User: The target is small ribosomal subunit protein uS9. How does the starting minibinder sit on it?

Target: MQKKQKEPIQSVQVFGRKKSATAVAYCKRGRGNLRVNGRPLELVEPRVLQYKLQEPILLLGKEKFSGVDIRVRVNGGGHVAQIYAIRQAISKALVAYYQKYVDEASKKEVKDILIQYDRTLLVADPRRCEPKKFGGPGARARYQKSYR

Starting binder: QSYVDRYVAYADEAESEAALVTVLNRFFAVLDRVMEEAEEDEEELEREEDEAFDAFADRFIRRMREIQQ

Predicted starting complex, target first:
């Protein structure tokens, strides 16, 4: 086939966050390549956190990732926060890819496995962004104006 | 690439997380179209895609931190 007649690119883009760390993930149809800041996922430091970083892959199995390539760019925060941001970005990317390009049943299977293990793989850690930081609905609703 | 610079500028101008996410989605829609229409071989295109992704993603991350503060 001529290169000019290529198939449309099947991709999704998402981001993950933990404290001040942000990770952007770009996931497209591919061969299972996972990269972070230009390096293979397996080379991301620190090594002691590799098991935490690999949780989405270990939980779902490599075959669930074998049809996608995921590129991640991460910055901000410290080492631990970055690992959490990366793992969240990867998890969100796979779920979004399955929803858009595979089917809802497969997406639900993947999402349920991840959430049952650790909800922070798909949503922000509530301990960091906990709503109780802002005083509550009935507790001095007026104070938000006096503090801003 | 002029579209990369343009979307980097749009990210710098975003004043909310929602606006920044909109810029993110539009950038990748343009990136996909540029890569679909390009005539270079696959290895050159992958390198160009990586460069565009890295440039935009770095600015997105920087801007997201600024908005959070």
């Amino acid at each position: 086939m001529q290169k000019k007649q290529k198939e449309p690119i099947q991709s999704v883009q998402v981001f993950g966050r933990k404290k001040s760390a942000t990770a952007v993930a770009y996931c497209k149809r591919g061969r299972g390549n996972l990269r972070v800041n230009g390096r293979p996922l397996e080379l991301v430091e620190p090594r002691v956190l590799q098991y935490k970083l690999q949780e989405p892959i270990l939980l779902l199995g490599k075959e669930k990732f074998s049809g996608v390539d995921i590129r991640v760019r991460v910055n901000g925060g410290g080492h631990v926060a970055q690992i959490y941001a990366i793992r969240q970005a990867i998890s969100k990317a796979l779920v979004a890819y399955y929803q858009k390009y595979v089917d809802e049943a497969s997406k639900k299977e993947v999402k349920d496995i991840l959430i049952q293990y650790d909800r922070t793989l798909l949503v922000a850690d509530p301990r960091r962004c906990e709503p109780k930081k802002f005083g509550g609905p009935g507790a001095r609703a007026r104070y938000q104006k006096s503090y801003r | 690439q002029s579209y990369v610079d343009r979307y980097v500028a749009y990210a710098d101008e975003a004043e909310s997380e929602a606006a920044l996410v909109t810029v993110l989605n539009r950038f990748f829609a343009v990136l996909d179209r540029v890569m679909e229409e390009a005539e270079e071989d696959e290895e050159e295109l992958e390198r160009e895609e990586d460069e565009a992704f890295d440039a935009f993603a770095d600015r997105f991350i920087r801007r997201m931190r600024e908005i959070q503060q």

Advisor: The binder lays helices 2 and 3 across the target's strands. Its nonpolar side chains cover target F15, V24 and Y26, while its acidic ones pair with target residues including R17, K28, R71 and R73. All structures and outcomes here are computed predictions, with no binding measurements behind them.

User: What happens with S to P at position 2 and F to W at position 60 of the binder?

Advisor: S2 has no stable contact, and F60 rests on target F15 and V24. Predicted affinity rises, making this the incumbent, the design that the next step builds on. P2 stays off the target, and W60 keeps both partners. Its larger ring may cover them more fully, though neither mutation is tested alone.

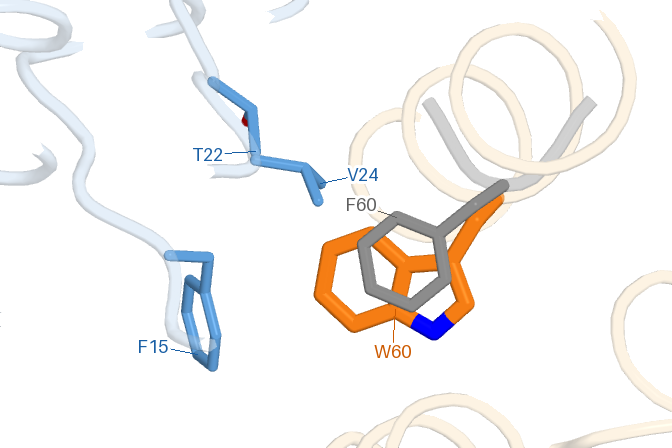
F to W at position 60, with the old side chain gray, the new one orange, and target F15, T22 and V24 blue. In every panel, a dashed line is a polar contact in that particular model; some don't hold up in repeat predictions, and the text doesn't count them.

User: And E to K at position 36 with F to Y at position 53?

Advisor: E36 touches target P8 and I9, hydrogen-bonding to the latter's backbone, while F53 lies against target Y26 and R71 through R73. The variant is far less likely to bind, by the model, and has no reliable placement. Either the reversed charge or a buried hydroxyl could be responsible.

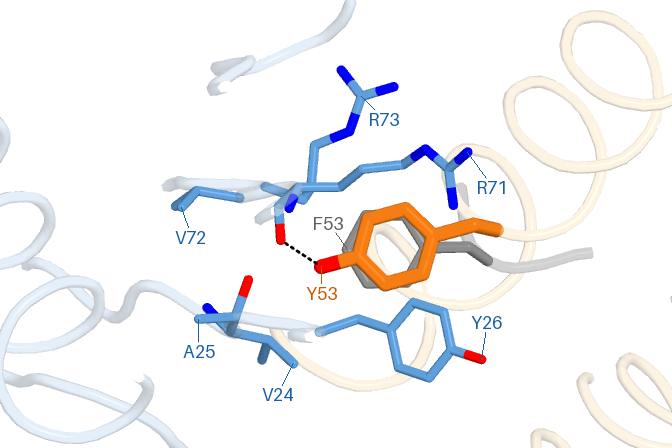
F to Y at position 53, among target V24, Y26, R71 and R73.

User: What about E to V at position 17?

Advisor: E17 forms a salt bridge with target R17. Predicted affinity falls sharply. The binder's position becomes uncertain, perhaps because valine cannot supply the charge that anchors this end of helix 2.

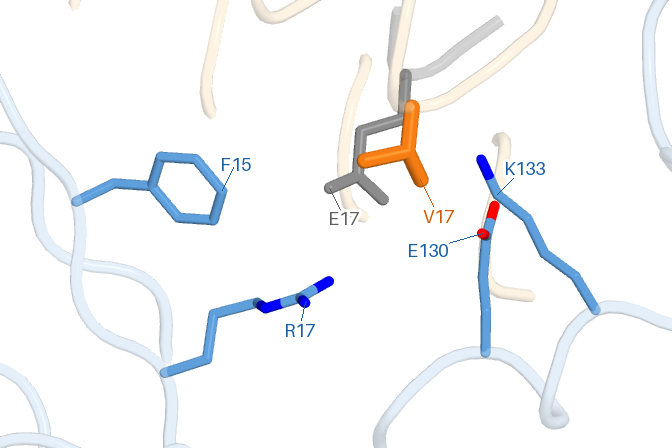
E to V at position 17, near target F15 and R17.

User: How does L to Q at position 24 fare?

Advisor: L24 leans on target Q13. The mutant is a much better predicted binder and becomes the incumbent. Q24 touches the same residue. An amide plausibly suits that polar neighbor better than leucine does, although no new hydrogen bond appears.

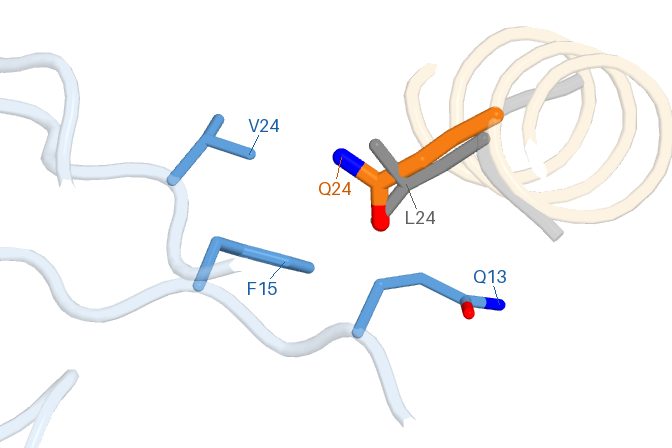
L to Q at position 24, beside target Q13, F15 and V24.

User: And L to I at position 31 with W to D at position 60?

Advisor: L31 contacts target Y26, and W60 covers target F15 and V24. This pair comes out far behind in the prediction, without a dependable pose. Placing a charge on a nonpolar patch is a likely cost, but isoleucine may contribute.

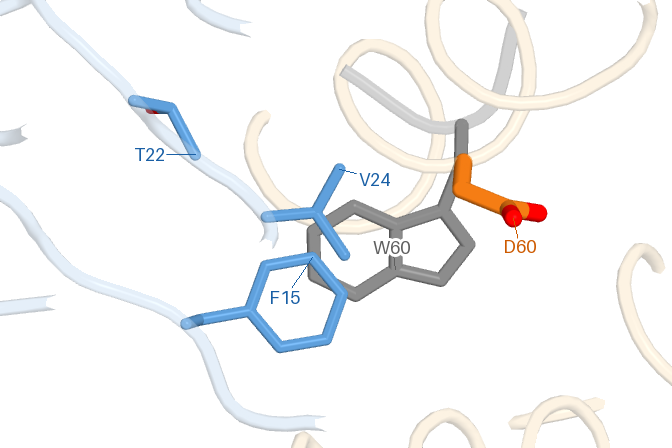
W to D at position 60, facing target F15, T22 and V24.

User: What of D to S at position 32 with F to L at position 53?

Advisor: D32 touches target I9 and hydrogen-bonds to target S11 and Y26; F53 spans target V24, Y26 and R71 through R73. The mutations are expected to reduce affinity greatly. Each new residue reaches only target Y26, suggesting that the smaller side chains leave their sites underfilled.

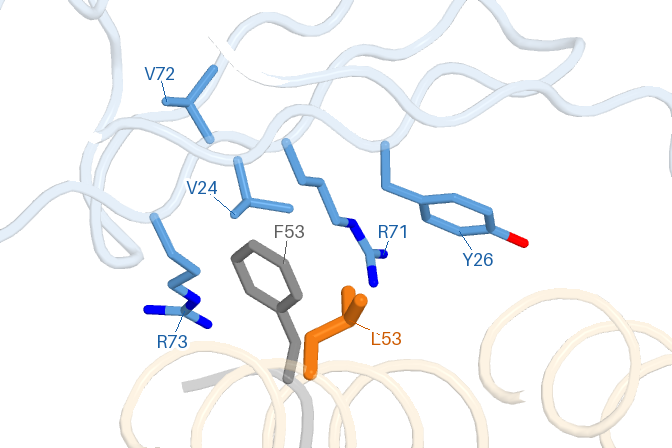
F to L at position 53, with target V24, Y26 and R71 through R73.

User: What does E to D at position 36 do?

Advisor: E36 meets target P8 and I9 and bonds to the I9 backbone. Predicted affinity falls steeply. D36 still touches target I9 but loses P8 and the hydrogen bond, while binder V21 and M64 leave target F15. The shorter reach may shift the whole binder.

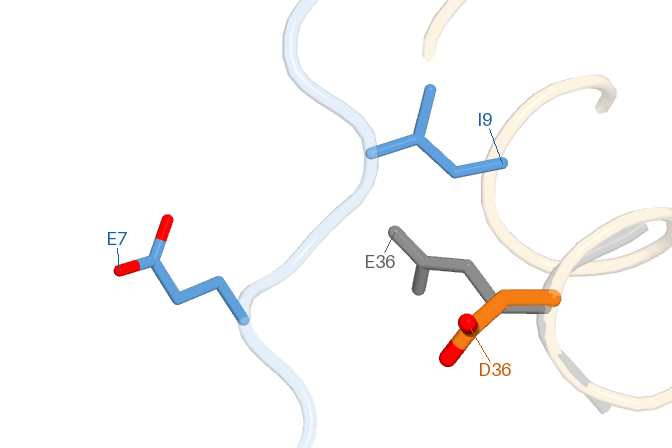
E to D at position 36 near target E7 and I9, with the old binder overlaid on the new pose.

User: And F to H at position 53 with A to G at position 57?

Advisor: F53 spans the middle of the target's sheet, sharing target V24 and R73 with A57. The result is a far poorer predicted binder, with no trustworthy placement. Both mutations reduce nonpolar surface, and glycine may also loosen helix 3.

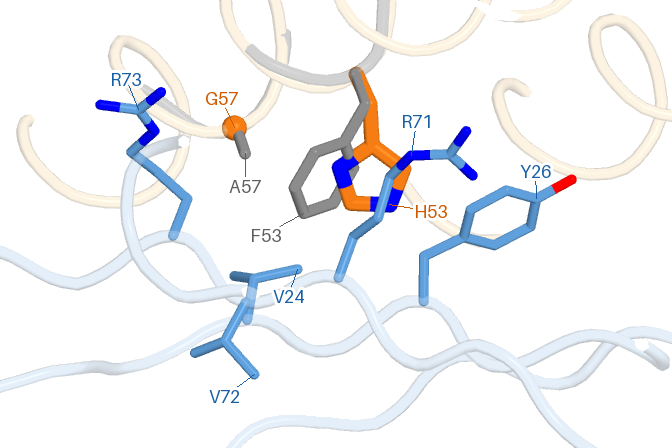
F to H at position 53 and A to G at position 57, overlaid on the earlier pose by target V24, Y26 and R73.

User: How about E to P at position 49 with F to Y at position 53?

Advisor: E49 hydrogen-bonds to target Y26 and pairs with target K28 and R71, next to the patch under F53. By the model, binding is much less likely. No clear pose emerges; proline may distort the helix, and tyrosine's hydroxyl may fit poorly.

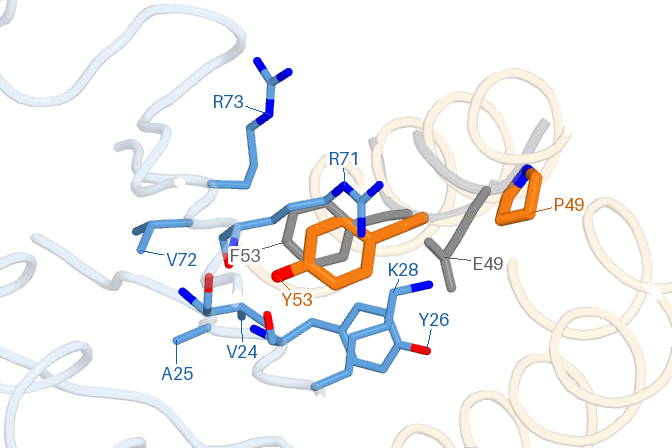
E to P at position 49 and F to Y at position 53, overlaid on the earlier pose by target Y26, K28 and R71.

User: And E to P at position 49 alone?

Advisor: E49 links target Y26, K28 and R71. This step comes out far behind the incumbent in the prediction. P49 holds no lasting contact, and a new salt bridge from binder E46 to target K28 apparently cannot compensate. Proline is therefore costly even without the tyrosine.

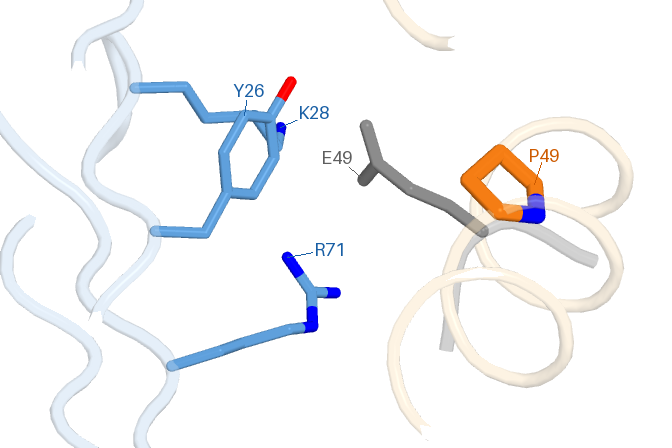
E to P at position 49, with target Y26, K28 and R71.

User: What follows from D to Y at position 50?

Advisor: D50 makes a salt bridge with target R71. Predicted affinity falls a long way. Y50 instead touches target G38 and hydrogen-bonds to its backbone, while binder E49 stops packing against target R71. The charge pair seems worth more than the new bond.

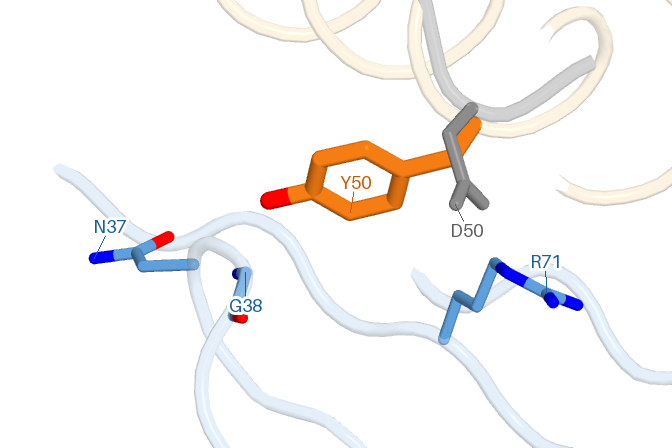
D to Y at position 50, near target N37, G38 and R71.

User: And F to Y at position 28 with F to L at position 53?

Advisor: Both rings rest on target V24 and Y26, with F28 also reaching target Q13 and F53 target R71 through R73. This is a much poorer predicted binder. It cannot be placed with confidence, possibly because the aromatic center of the interface is disturbed.

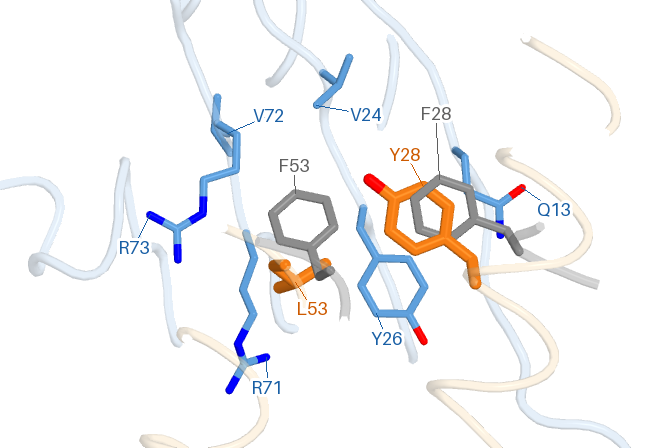
F to Y at position 28 and F to L at position 53, around target Q13, V24, Y26 and R71.

User: What about E to Y at position 17 with E to V at position 37?

Advisor: E17 pairs with target R17, whereas E37 has no regular partner. A large reduction in affinity is expected. Y17 settles on target F15, binder M64 loses that contact, and V37 stays free. The missing salt bridge is the likelier cause, as with valine at 17.

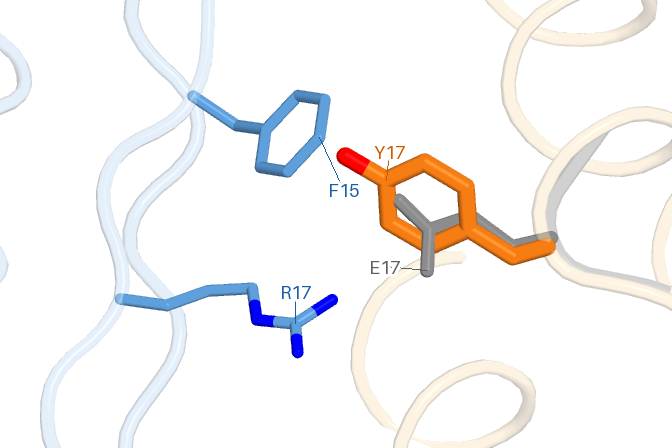
E to Y at position 17, beside target F15 and R17.

User: How does A to P at position 38 fare?

Advisor: A38, in a loop, makes a backbone hydrogen bond to target K6. The mutant comes out far behind in the prediction. P38 lies against target K4 and Q5 without that bond, so proline's rigid backbone may change how the two loops meet.

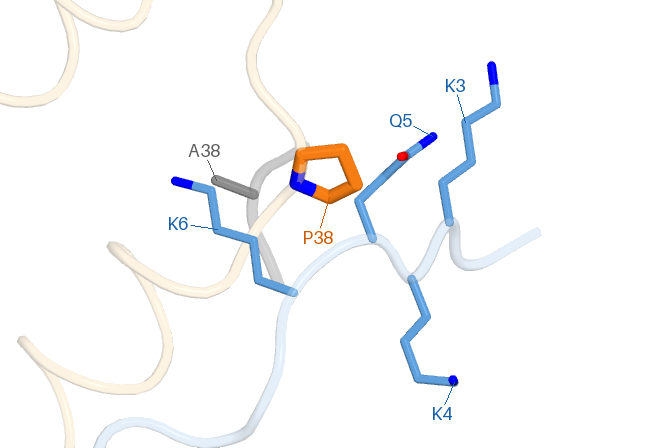
A to P at position 38, alongside target K3 through K6.

User: And F to L at position 28 with E to R at position 36?

Advisor: F28 covers target Q13, V24 and Y26, and E36 holds target P8 and I9. The model makes this variant far less likely to bind and leaves its pose unresolved. Leucine offers less surface, and arginine probably cannot reproduce glutamate's bond to the target backbone.

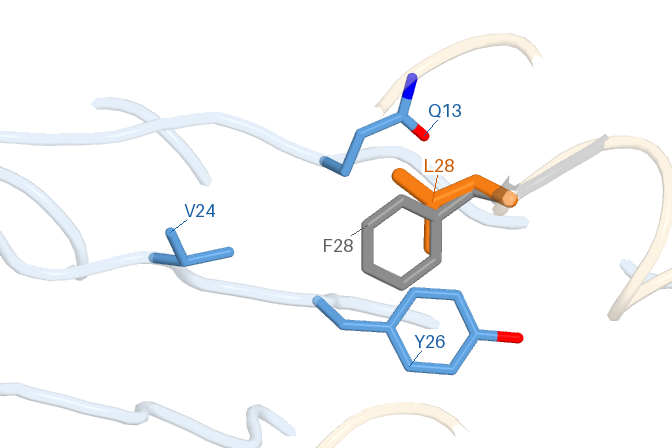
F to L at position 28, overlaid on the earlier pose by target Q13, V24 and Y26.

User: What of D to M at position 32 with E to W at position 39?

Advisor: D32 bonds to target S11 and Y26, while E39 only grazes target K6. Predicted affinity falls heavily, and no convincing arrangement appears. Methionine is a poor partner for two hydroxyls, though the bulky tryptophan could also matter.

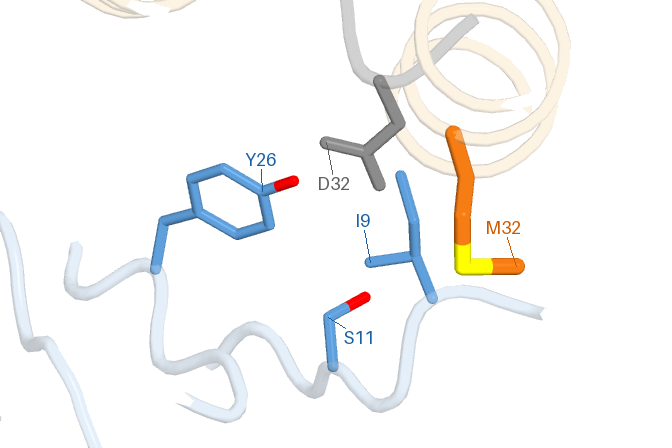
D to M at position 32, near target I9, S11 and Y26.

User: And D to E at position 32?

Advisor: D32 sits against target I9, bridging target S11 and Y26. The mutant is a far poorer predicted binder. E32 keeps the first two but loses the Y26 bond. Binder Q24 and N25 also leave target Q13, and binder E49 no longer packs against target R71. The extra carbon may push helix 2 out of position.

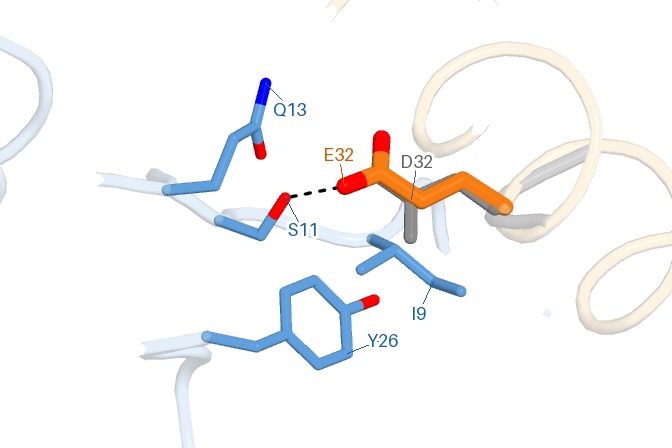
D to E at position 32 by target I9, S11, Q13 and Y26, with the old binder overlaid on the new pose.

User: How about E to A at position 13 with D to N at position 32?

Advisor: Binder E13 has no persistent contact; D32 touches target I9 and bonds to target S11 and Y26. Together the mutations are expected to enhance affinity, and both enter the incumbent. A13 stays off the target, while N32 keeps all three partners. Length and hydrogen bonding seem to matter more than charge at 32, but the contacts do not explain the gain, which could come from either mutation.

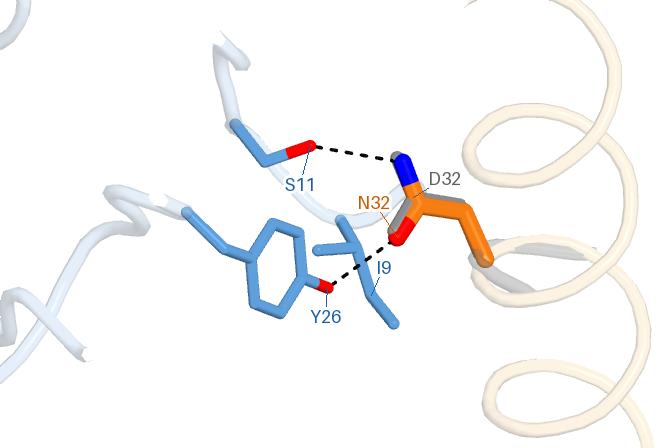
D to N at position 32, with target I9, S11 and Y26.

User: And E to K at position 17 with F to Y at position 28?

Advisor: E17 pairs with target R17, and F28 lies on target Q13 and Y26. Predicted affinity falls sharply. Y28 keeps both contacts, but K17 puts a positive charge near target R17. Binder V21, F53 and D54 lose target F15, V24 and R73, respectively. Binder E46 pairs with target R31 but nears the like-charged D69, and binder E49 packs against target K28. Repulsion may drive this rearrangement, although the tyrosine cannot be ruled out.

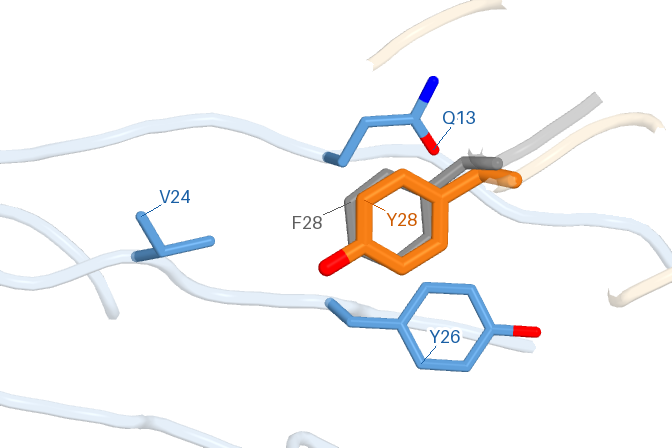
F to Y at position 28, against target Q13, V24 and Y26.

User: Which design is best overall?

Advisor: The incumbent carrying P2, A13, Q24, N32 and W60 is a far better predicted binder than the start, with a confidently modelled interface.

Its sequence: QPYVDRYVAYADAAESEAALVTVQNRFFAVLNRVMEEAEEDEEELEREEDEAFDAFADRWIRRMREIQQ

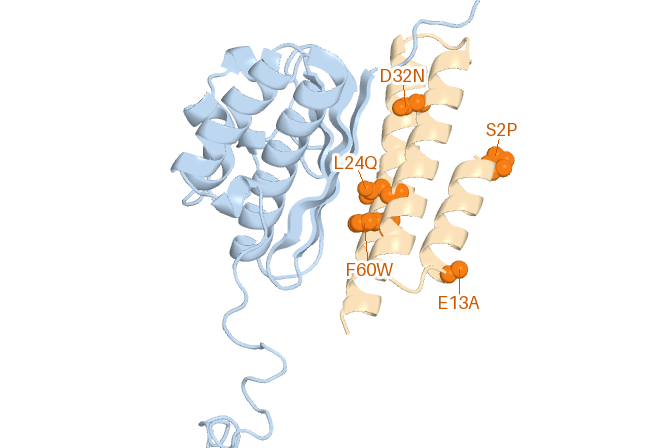
The whole final complex, with the target pale blue, the binder pale orange and the mutated side chains as orange spheres.

User: What does this target want from a binder?

Advisor: The predictions favor a nonpolar center, with binder F28, F53 and W60 over target F15, V24 and Y26, supported by binder V21, L31, A57, I61 and M64. The case for those three rings rests on paired mutations only.

Along helix 2, they favor polar side chains of the proper reach: glutamine at 24 beside target Q13, asparagine or aspartate at 32 for target S11 and Y26, and glutamate at 36 for the backbone of target I9. They also favor acids at 17, 49 and 50, facing target R17, K28 and R71.

By the model, avoid removing those acids, shrinking the central rings or making them polar, and placing proline at 38 or 49. Even with charge preserved, one carbon more at 32 or one fewer at 36 greatly reduces predicted affinity.